How does a small protein hold on to a surface that asks for two kinds of chemistry at once? This site, on an acyl-CoA hydrolase from Bacillales, presented a strand edge whose backbone needed hydrogen-bond partners, and beside it hydrophobic side chains interspersed with acidic ones. A 67-residue minibinder had to accommodate both. All the structures and binding effects that follow were computed, not measured.

The target sequence: MRTIQAHLILPPDTNHHGTIFGGKVLAYIDEVAAITSMKYSGGNTVTVSIDSVDFLSPARVGDILELEGTVVYTGKTSLTVFVRVTAFQVETGESTLTTESFVTMVAVDEGGKPREVPQIVIETEEQRLLYEQVKLRRELKGK

The starting binder: REYGRHRVRLTADPLGLRRAEVDGRVVIDRAAEPGLTNEEAIRKAVAALNRAPGADVTVEHLRAIFQ

The two are predicted to dock like this:
């Protein structure tokens, strides 16, 4: 499952230097992860971790912030969404990689209890590498 | 890249923001500070994150995620 969102950066999203609030980028990362995981699992999800986000000032008023969320790992009731964030500069046509983040979501039912999720099917070498990377990170963190 | 780059990891539990790490250092962990509320954890995390130039995080940004 893959979700693509784009946001035009406007003055209310920026500090007095015209660069986007890092907290706004963080909120967008969480939003795209939520949408991706909800569509994949067929219901509500809650954020368990965001790991990691670079708080750079990569985008300015007039740029387009593009976010792509992809499910790359599934546990029994959890999913990991890989989020790539790029800033597109309209005047130059250039895109700059801003950050990449692994967002862990838990699927929940109407009562807030964890529910099972469909298991990801690994079809490419890239998917296998990302899956194993996340699996290793979870083992090292005791989860 | 020296200025403006800080790697942040945020973790939640059912009560809200559990733990925040900046460049591998724990800046808040509710498990390590009994009695710390979610609101207090968010405010401390925001303060720590904003020590990085250009981060510009607000309490409202984190509250939207961790409540």
């Amino acid at each position: 499952m893959r979700t693509i969102q784009a946001h035009l950066i406007l003055p209310p999203d920026t500090n007095h230097h015209g660069t986007i609030f890092g907290g706004k980028v963080l909120a967008y990362i969480d939003e795209v992860a939520a949408i991706t995981s909800m569509k994949y699992s067929g219901g509500n999800t809650v954020t368990v971790s965001i790991d990691s986000v670079d708080f750079l000032s990569p985008a300015r008023v007039g740029d387009i912030l593009e976010l792509e969320g992809t499910v790359v790992y599934t546990g029994k009731t959890s999913l990991t969404v890989f989020v790539r964030v790029t800033a597109f500069q309209v005047e130059t046509g250039e895109s700059t990689l801003t950050t990449e983040s692994f967002v862990t979501m838990v699927a929940v039912d109407e009562g807030g209890k964890p529910r099972e999720v469909p298991q990801i099917v690994i079809e490419t070498e890239e998917q296998r590498l990302l899956y194993e990377q996340v699996k290793l990170r979870r083992e090292l963190k005791g989860k | 890249r020296e200025y403006g780059r800080h790697r942040v990891r945020l973790t939640a539990d059912p009560l809200g923001l559990r733990r925040a790490e900046v460049d591998g250092r724990v800046v808040i962990d509710r498990a390590a500070e009994p009695g710390l509320t979610n609101e207090e954890a968010i405010r401390k995390a925001v303060a720590a994150l904003n020590r990085a130039p250009g981060a510009d995080v607000t309490v409202e940004h984190l509250r939207a995620i961790f409540q």

In the starting model, the binder's first strand ran along that edge, with Val8, Leu10 and Ala12 making backbone hydrogen bonds to it. A binder loop carrying Ala55, Asp56 and Val57 met the start of a target helix at Gly22 and Gly23, and the binder's second helix contributed His61 and Ile65. Each round edited the best design so far, which I will call the parent.

Round one combined Arg9→Met and Ala12→Glu, and the calculation disfavored the pair. Both sat on the binder's first strand. Methionine still lay against target Asp51 and Lys141, relieving a like-charge approach to the lysine but giving up the salt bridge to the aspartate. Glutamate kept the backbone bond to target Val48 while its packing shifted to Thr47. Either edit could have been responsible.

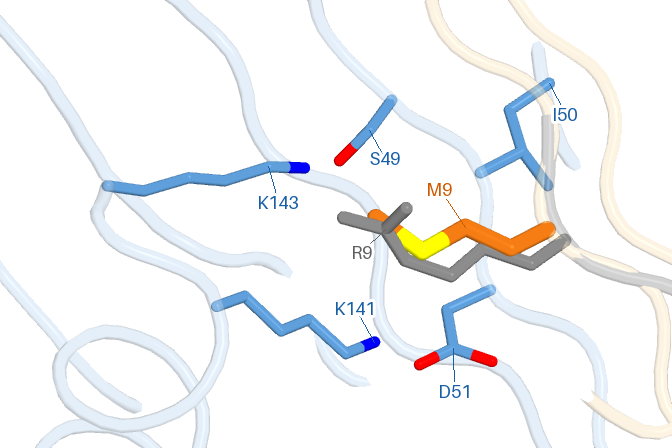
Arg9→Met is shown near target Asp51 and Lys141, with the old side chain gray, the new one orange and target residues blue. These views use one predicted model apiece and draw its polar contacts as dashes; the description keeps to bonds found in a majority of the models.

In round two, Arg5→Tyr with Leu49→Ala gave a far poorer predicted binder. Arg5, in the loop before the strand, had formed a salt bridge with target Asp54 and rested against Leu56; tyrosine only grazed Leu56. Leu49, in the binder's first helix, had brushed target Phe55, and alanine made no lasting contact. Shortening that leucine may also have loosened the binder's own packing.

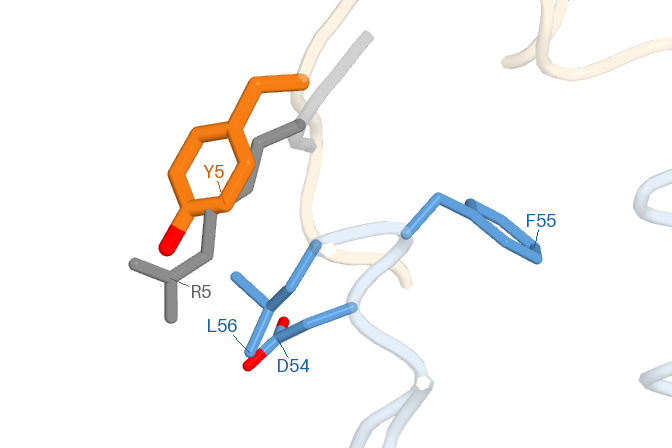
Arg5→Tyr appears beside target Asp54, Phe55 and Leu56.

Round three, Arg7→Tyr plus Ala55→Asn, was predicted to weaken binding. On the strand, Arg7 had hydrogen-bonded to target Ser52, whereas tyrosine made only glancing contacts, and the neighboring backbone pairing shifted. Asparagine in the loop preserved alanine's backbone bond to target Gly22 and its contact with target Phe55. That pointed toward position 7, although the edits were not separated.

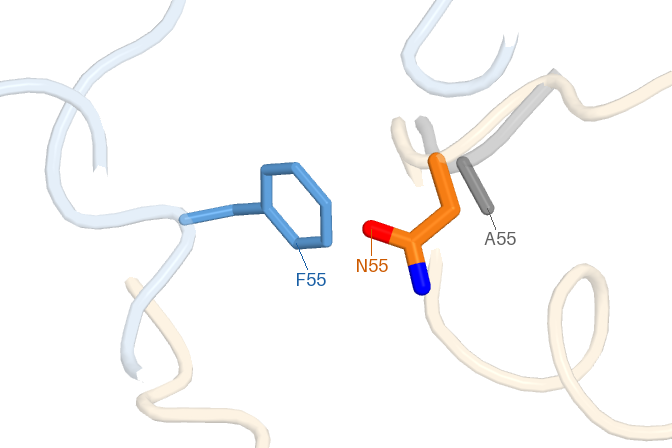
Binder Ala55→Asn is drawn with target Phe55.

Gly4→Arg and Ala55→Glu, in round four, left predicted binding about the same. Gly4 had only skimmed target Leu56, and arginine found no stable partner. Glutamate gave up alanine's contacts with target Gly22 and Phe55 and sat loosely near Asn15 and Phe21. The contacts did not explain why those losses cost so little.

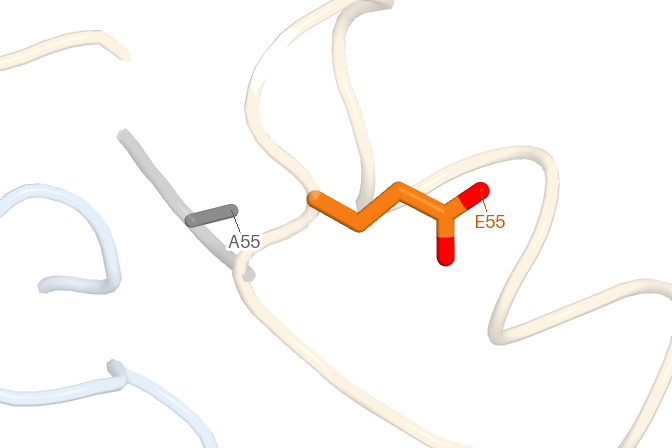
Ala55→Glu is shown with the old binder laid onto the new pose and no target residue near enough to draw.

Round five tested Leu10→Ile, and the calculation was essentially indifferent. This strand residue kept its backbone bond to target Ile50 but lost its packing against Leu26. Isoleucine branches close to the backbone and generally suits strands, which may have offset the loss.

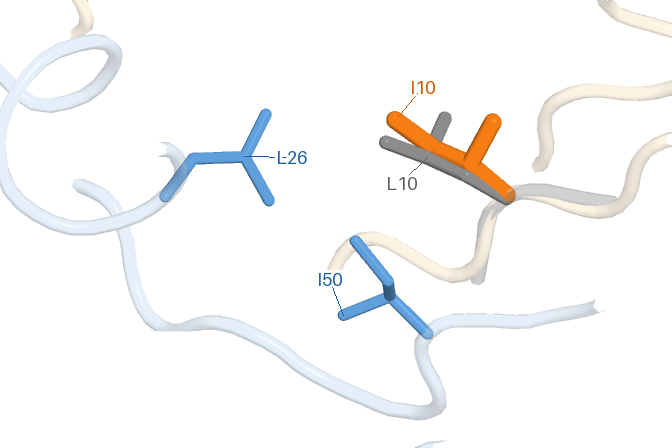
Leu10→Ile appears with target Leu26 and Ile50.

Ala12→Leu, in round six, was strongly disfavored by the calculation. The backbone bond to target Val48 survived, and leucine now touched Thr47 as well as Val48, so more contact did not mean a better design. Since glutamate here had also been part of a disfavored pair, a reasonable inference was that this end of the strand had little room for a larger side chain.

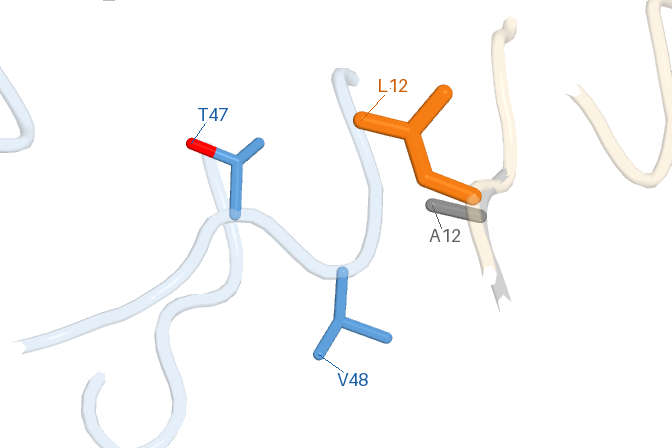
Ala12→Leu is drawn beside target Thr47 and Val48.

Round seven made Ile65→Val and yielded a poorer predicted binder. From the binder's second helix, both side chains reached target Leu26 and Asp30. Valine is one carbon smaller, so it probably filled the same space less completely, and it is also somewhat less at home in a helix.

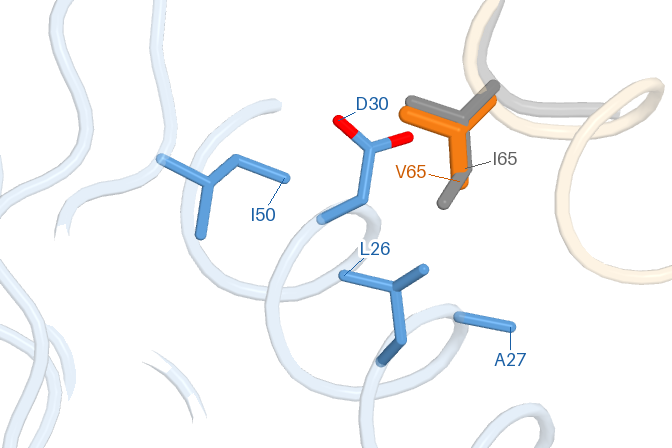
Ile65→Val is shown among target Leu26, Ala27, Asp30 and Ile50.

In round eight, Asp56→Glu made no appreciable difference to predicted binding. The longer acid retained the loop's hydrogen bond to target Asn15, its packing against Phe21 and its backbone bonds to Gly22 and Gly23. Added packing against target Asn15 brought no evident benefit, and the parent stayed.

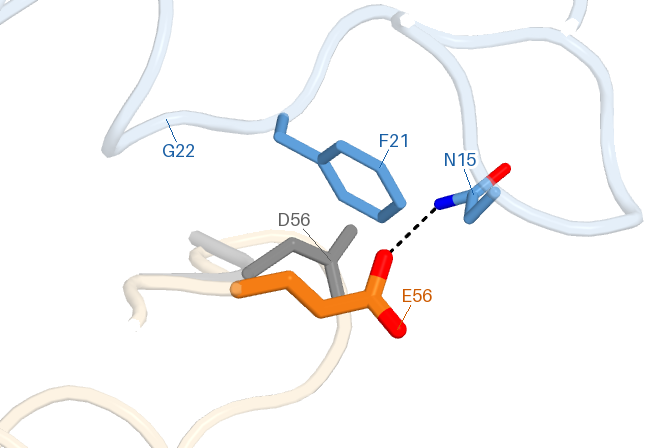
Asp56→Glu appears with target Asn15, Phe21 and Gly22.

Round nine paired Arg7→Lys with Asp56→Met, and the prediction came out level with the parent. Lysine lost arginine's hydrogen bond to target Ser52. Methionine lost the bonds to target Asn15 and Gly22, but still lay against Phe21 and held the backbone bond to Gly23. Apparently the lost bonds were dispensable in this combination.

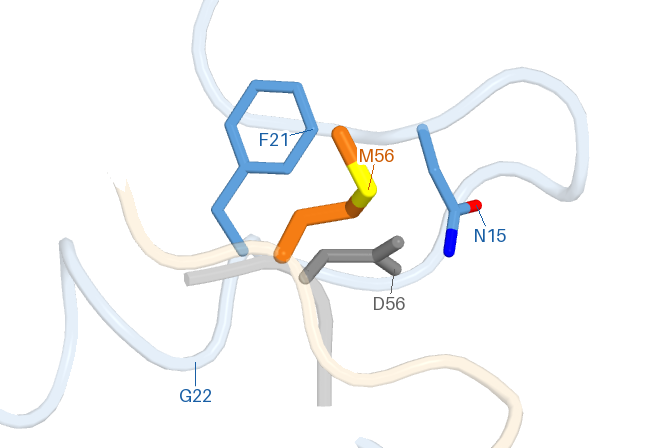
Asp56→Met is drawn near target Asn15, Phe21 and Gly22.

Arg5→Met and Asp56→Asn, in round ten, were likewise neutral in the calculation. Methionine surrendered the salt bridge to target Asp54 and only brushed Phe55. Asparagine kept the contacts with target Phe21 and Gly23, without the bonds to Asn15 and Gly22. Neither of the original charges therefore looked essential.

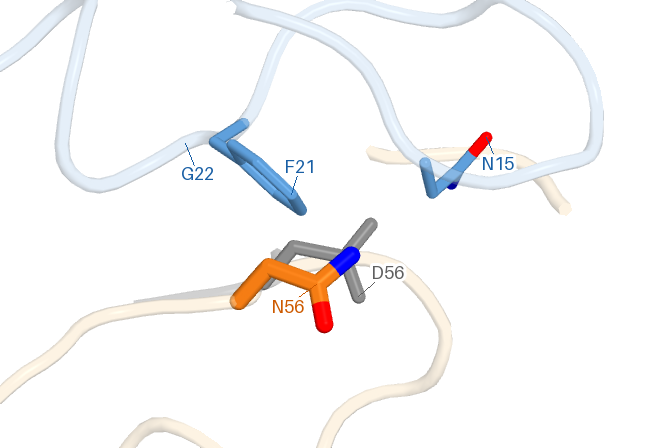
Target Asn15, Phe21 and Gly22 are shown around Asp56→Asn.

Round eleven joined Leu49→Ala to Gly54→Gln, and binding was predicted to weaken. Alanine again lost leucine's light touch on target Phe55. Gly54, in the loop, had grazed target Gly22, while glutamine made a backbone hydrogen bond to Asn15. The cost may have come from the binder's internal packing or from losing glycine's flexibility.

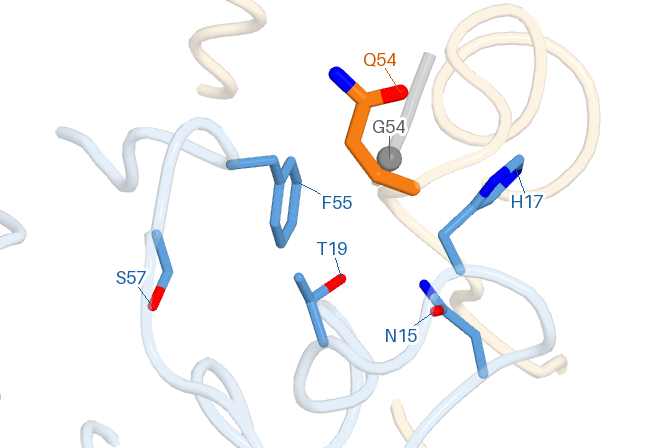
Gly54→Gln appears with target Asn15, His17, Thr19, Phe55 and Ser57.

Round twelve took Arg5→Tyr alone, and the calculation disfavored it. Arginine's hold on target Asp54 and Leu56 again became a faint contact with Leu56. Because the methionine variant had lost the salt bridge without an overall penalty, tyrosine's own fit was a plausible culprit. The drop was smaller than in round two, suggesting that Leu49→Ala had added to the damage there.

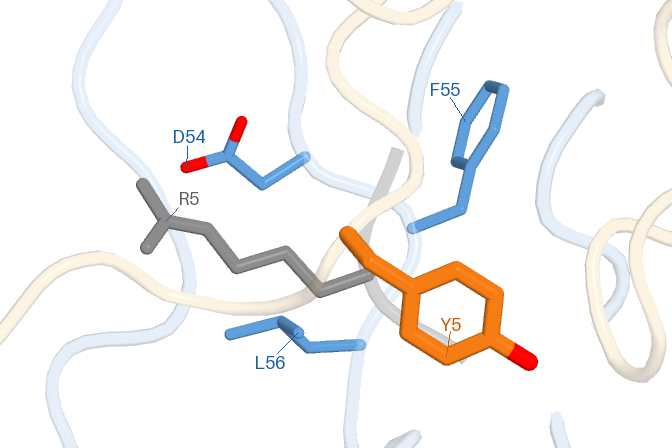
Target Asp54, Phe55 and Leu56 are drawn with Arg5→Tyr.

In round thirteen, Ala55→Phe was predicted to strengthen binding. The binder's new Phe55 kept the backbone bond to target Gly22 and the contact with the target's own Phe55, and added packing against Gly22 and Leu26. The ring plausibly covered hydrophobic surface that alanine was too small, and asparagine and glutamate too polar, to exploit. Nearby, binder Leu10 and Val57 lost their respective contacts with target Leu26 and Phe55, and the strand pairing shifted. This design became the parent.

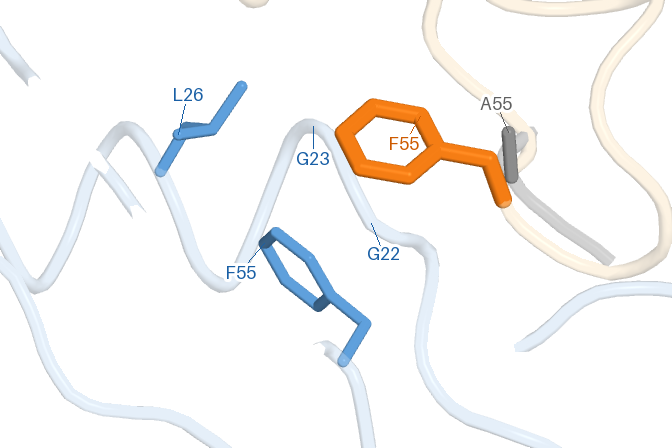
Binder Ala55→Phe is shown with target Gly22, Gly23, Leu26 and Phe55.

Round fourteen added Thr11→Glu, giving a poorer predicted binder than that new parent. Threonine had rested against target Ser49, whereas glutamate only skimmed Val48 and Ser49, and backbone bonds rearranged farther along the strand. A short, branched residue may have supported the strand better than a flexible acid.

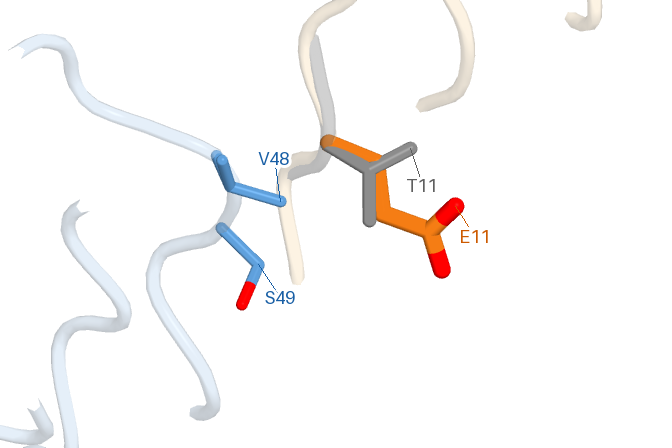
Thr11→Glu appears beside target Val48 and Ser49.

Asp56→Asn with Val57→Thr, in round fifteen, was disfavored by the calculation. Asparagine lost the bonds to target Asn15 and Gly22, and threonine hardly reached Gly23, where valine had packed. Asparagine had been tolerated earlier, which cast suspicion on threonine's polar hydroxyl, but both the parent and the accompanying edit had been different then.

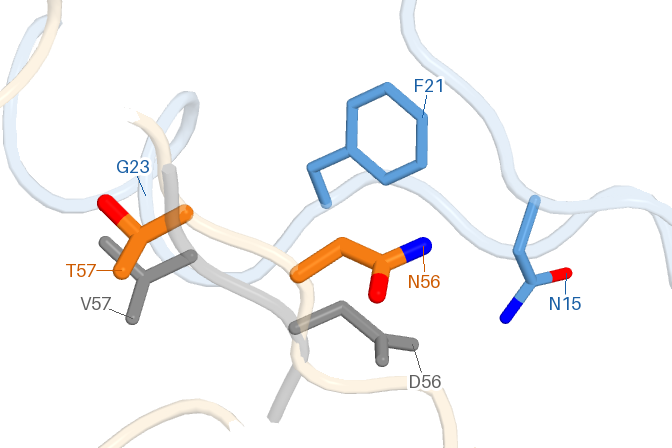
Asp56→Asn and Val57→Thr are drawn with target Asn15, Phe21 and Gly23.

Round sixteen tried Val57→Met, and predicted binding weakened sharply. Methionine kept valine's contact with target Gly23 and extended to Leu26, while the binder's Phe55 lost its contact with that same leucine. The longer chain seemed to compete for space the ring already occupied.

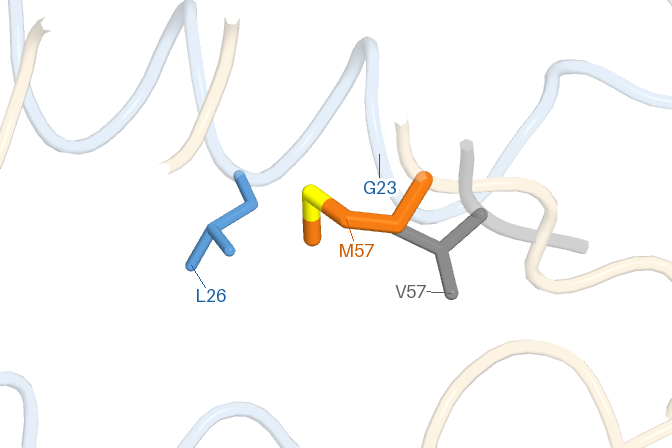
Val57→Met is shown near target Gly23 and Leu26.

Round seventeen combined Arg5→Phe and His6→Lys, and the calculation favored the pair. In this parent, Arg5 had only lightly touched target Asp54 and Leu56; phenylalanine instead settled against target Phe55. Lysine kept histidine's backbone bond to target Asp54, and binder Tyr3 gained contact with target Pro58. Aromatic packing could have helped, as could a positive charge near an acid, but neither edit was tested alone. Both were carried forward.

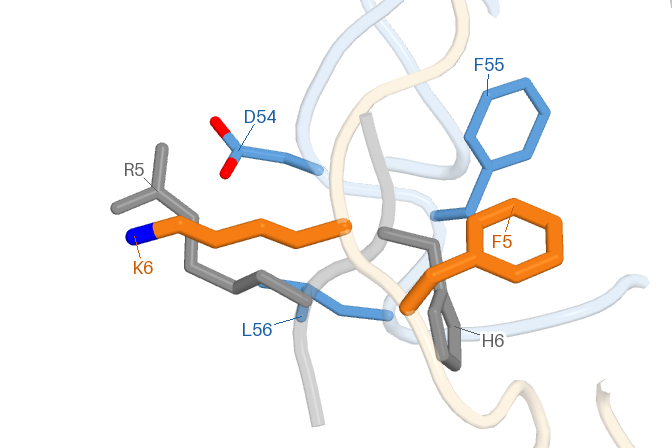
Arg5→Phe and His6→Lys appear with target Asp54, Phe55 and Leu56.

In round eighteen, Phe5→Tyr and Lys6→Phe were predicted to weaken binding. Tyrosine only grazed target Phe55 and Leu56, the backbone bond from position 6 moved from target Asp54 to Phe55, and binder Tyr3 left target Pro58. Tyrosine's hydroxyl may have suited this spot poorly, consistent with its earlier appearances, though position 6 could have shared the blame.

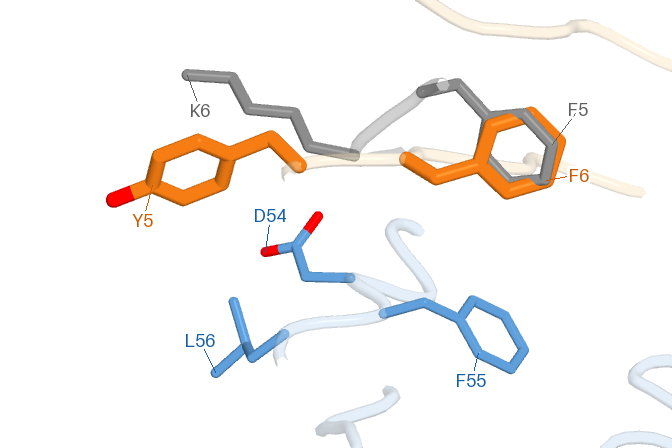
Phe5→Tyr and Lys6→Phe are drawn beside target Asp54, Phe55 and Leu56.

The best design was thus the one from round seventeen, carrying Ala55→Phe, Arg5→Phe and His6→Lys. It was a far better predicted binder than the starting design, and its interface was modelled with confidence.

Its sequence: REYGFKRVRLTADPLGLRRAEVDGRVVIDRAAEPGLTNEEAIRKAVAALNRAPGFDVTVEHLRAIFQ

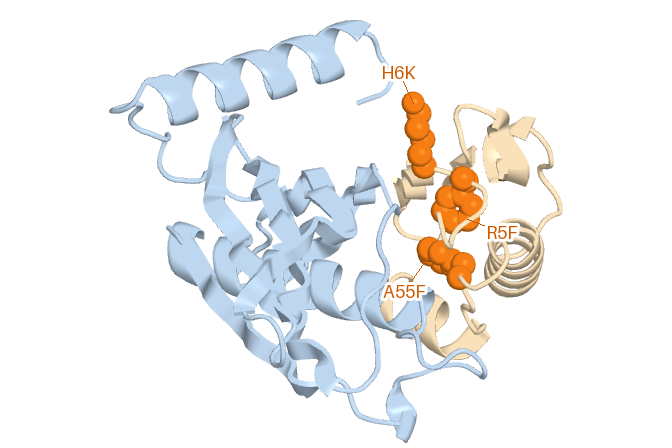
The whole final complex is shown with the target pale blue, the binder pale orange and the side chains that differ from the start as orange spheres.

So what did this target want from a binder? The predictions favored backbone pairing along its strand edge, through binder positions 6, 8, 10 and 12, together with hydrophobic cover for target Leu26 and Phe55. They preferred phenylalanine at binder position 55, and phenylalanine at 5 in company with lysine at 6. Around these, they favored keeping alanine at 12, threonine at 11, compact valine at 57, isoleucine at 65 and probably leucine at 49. Binder His61 lay against target Phe21 and Gly23 but was never varied, while position 10 accepted isoleucine and position 56 tolerated several side chains in the starting design.

The calculations argued against tyrosine at 5, glutamate at 11, extra bulk at 12 or 57, and trimming position 65. They favored a larger side chain where it could reach hydrophobic target surface while leaving the binder's Phe55 room to pack.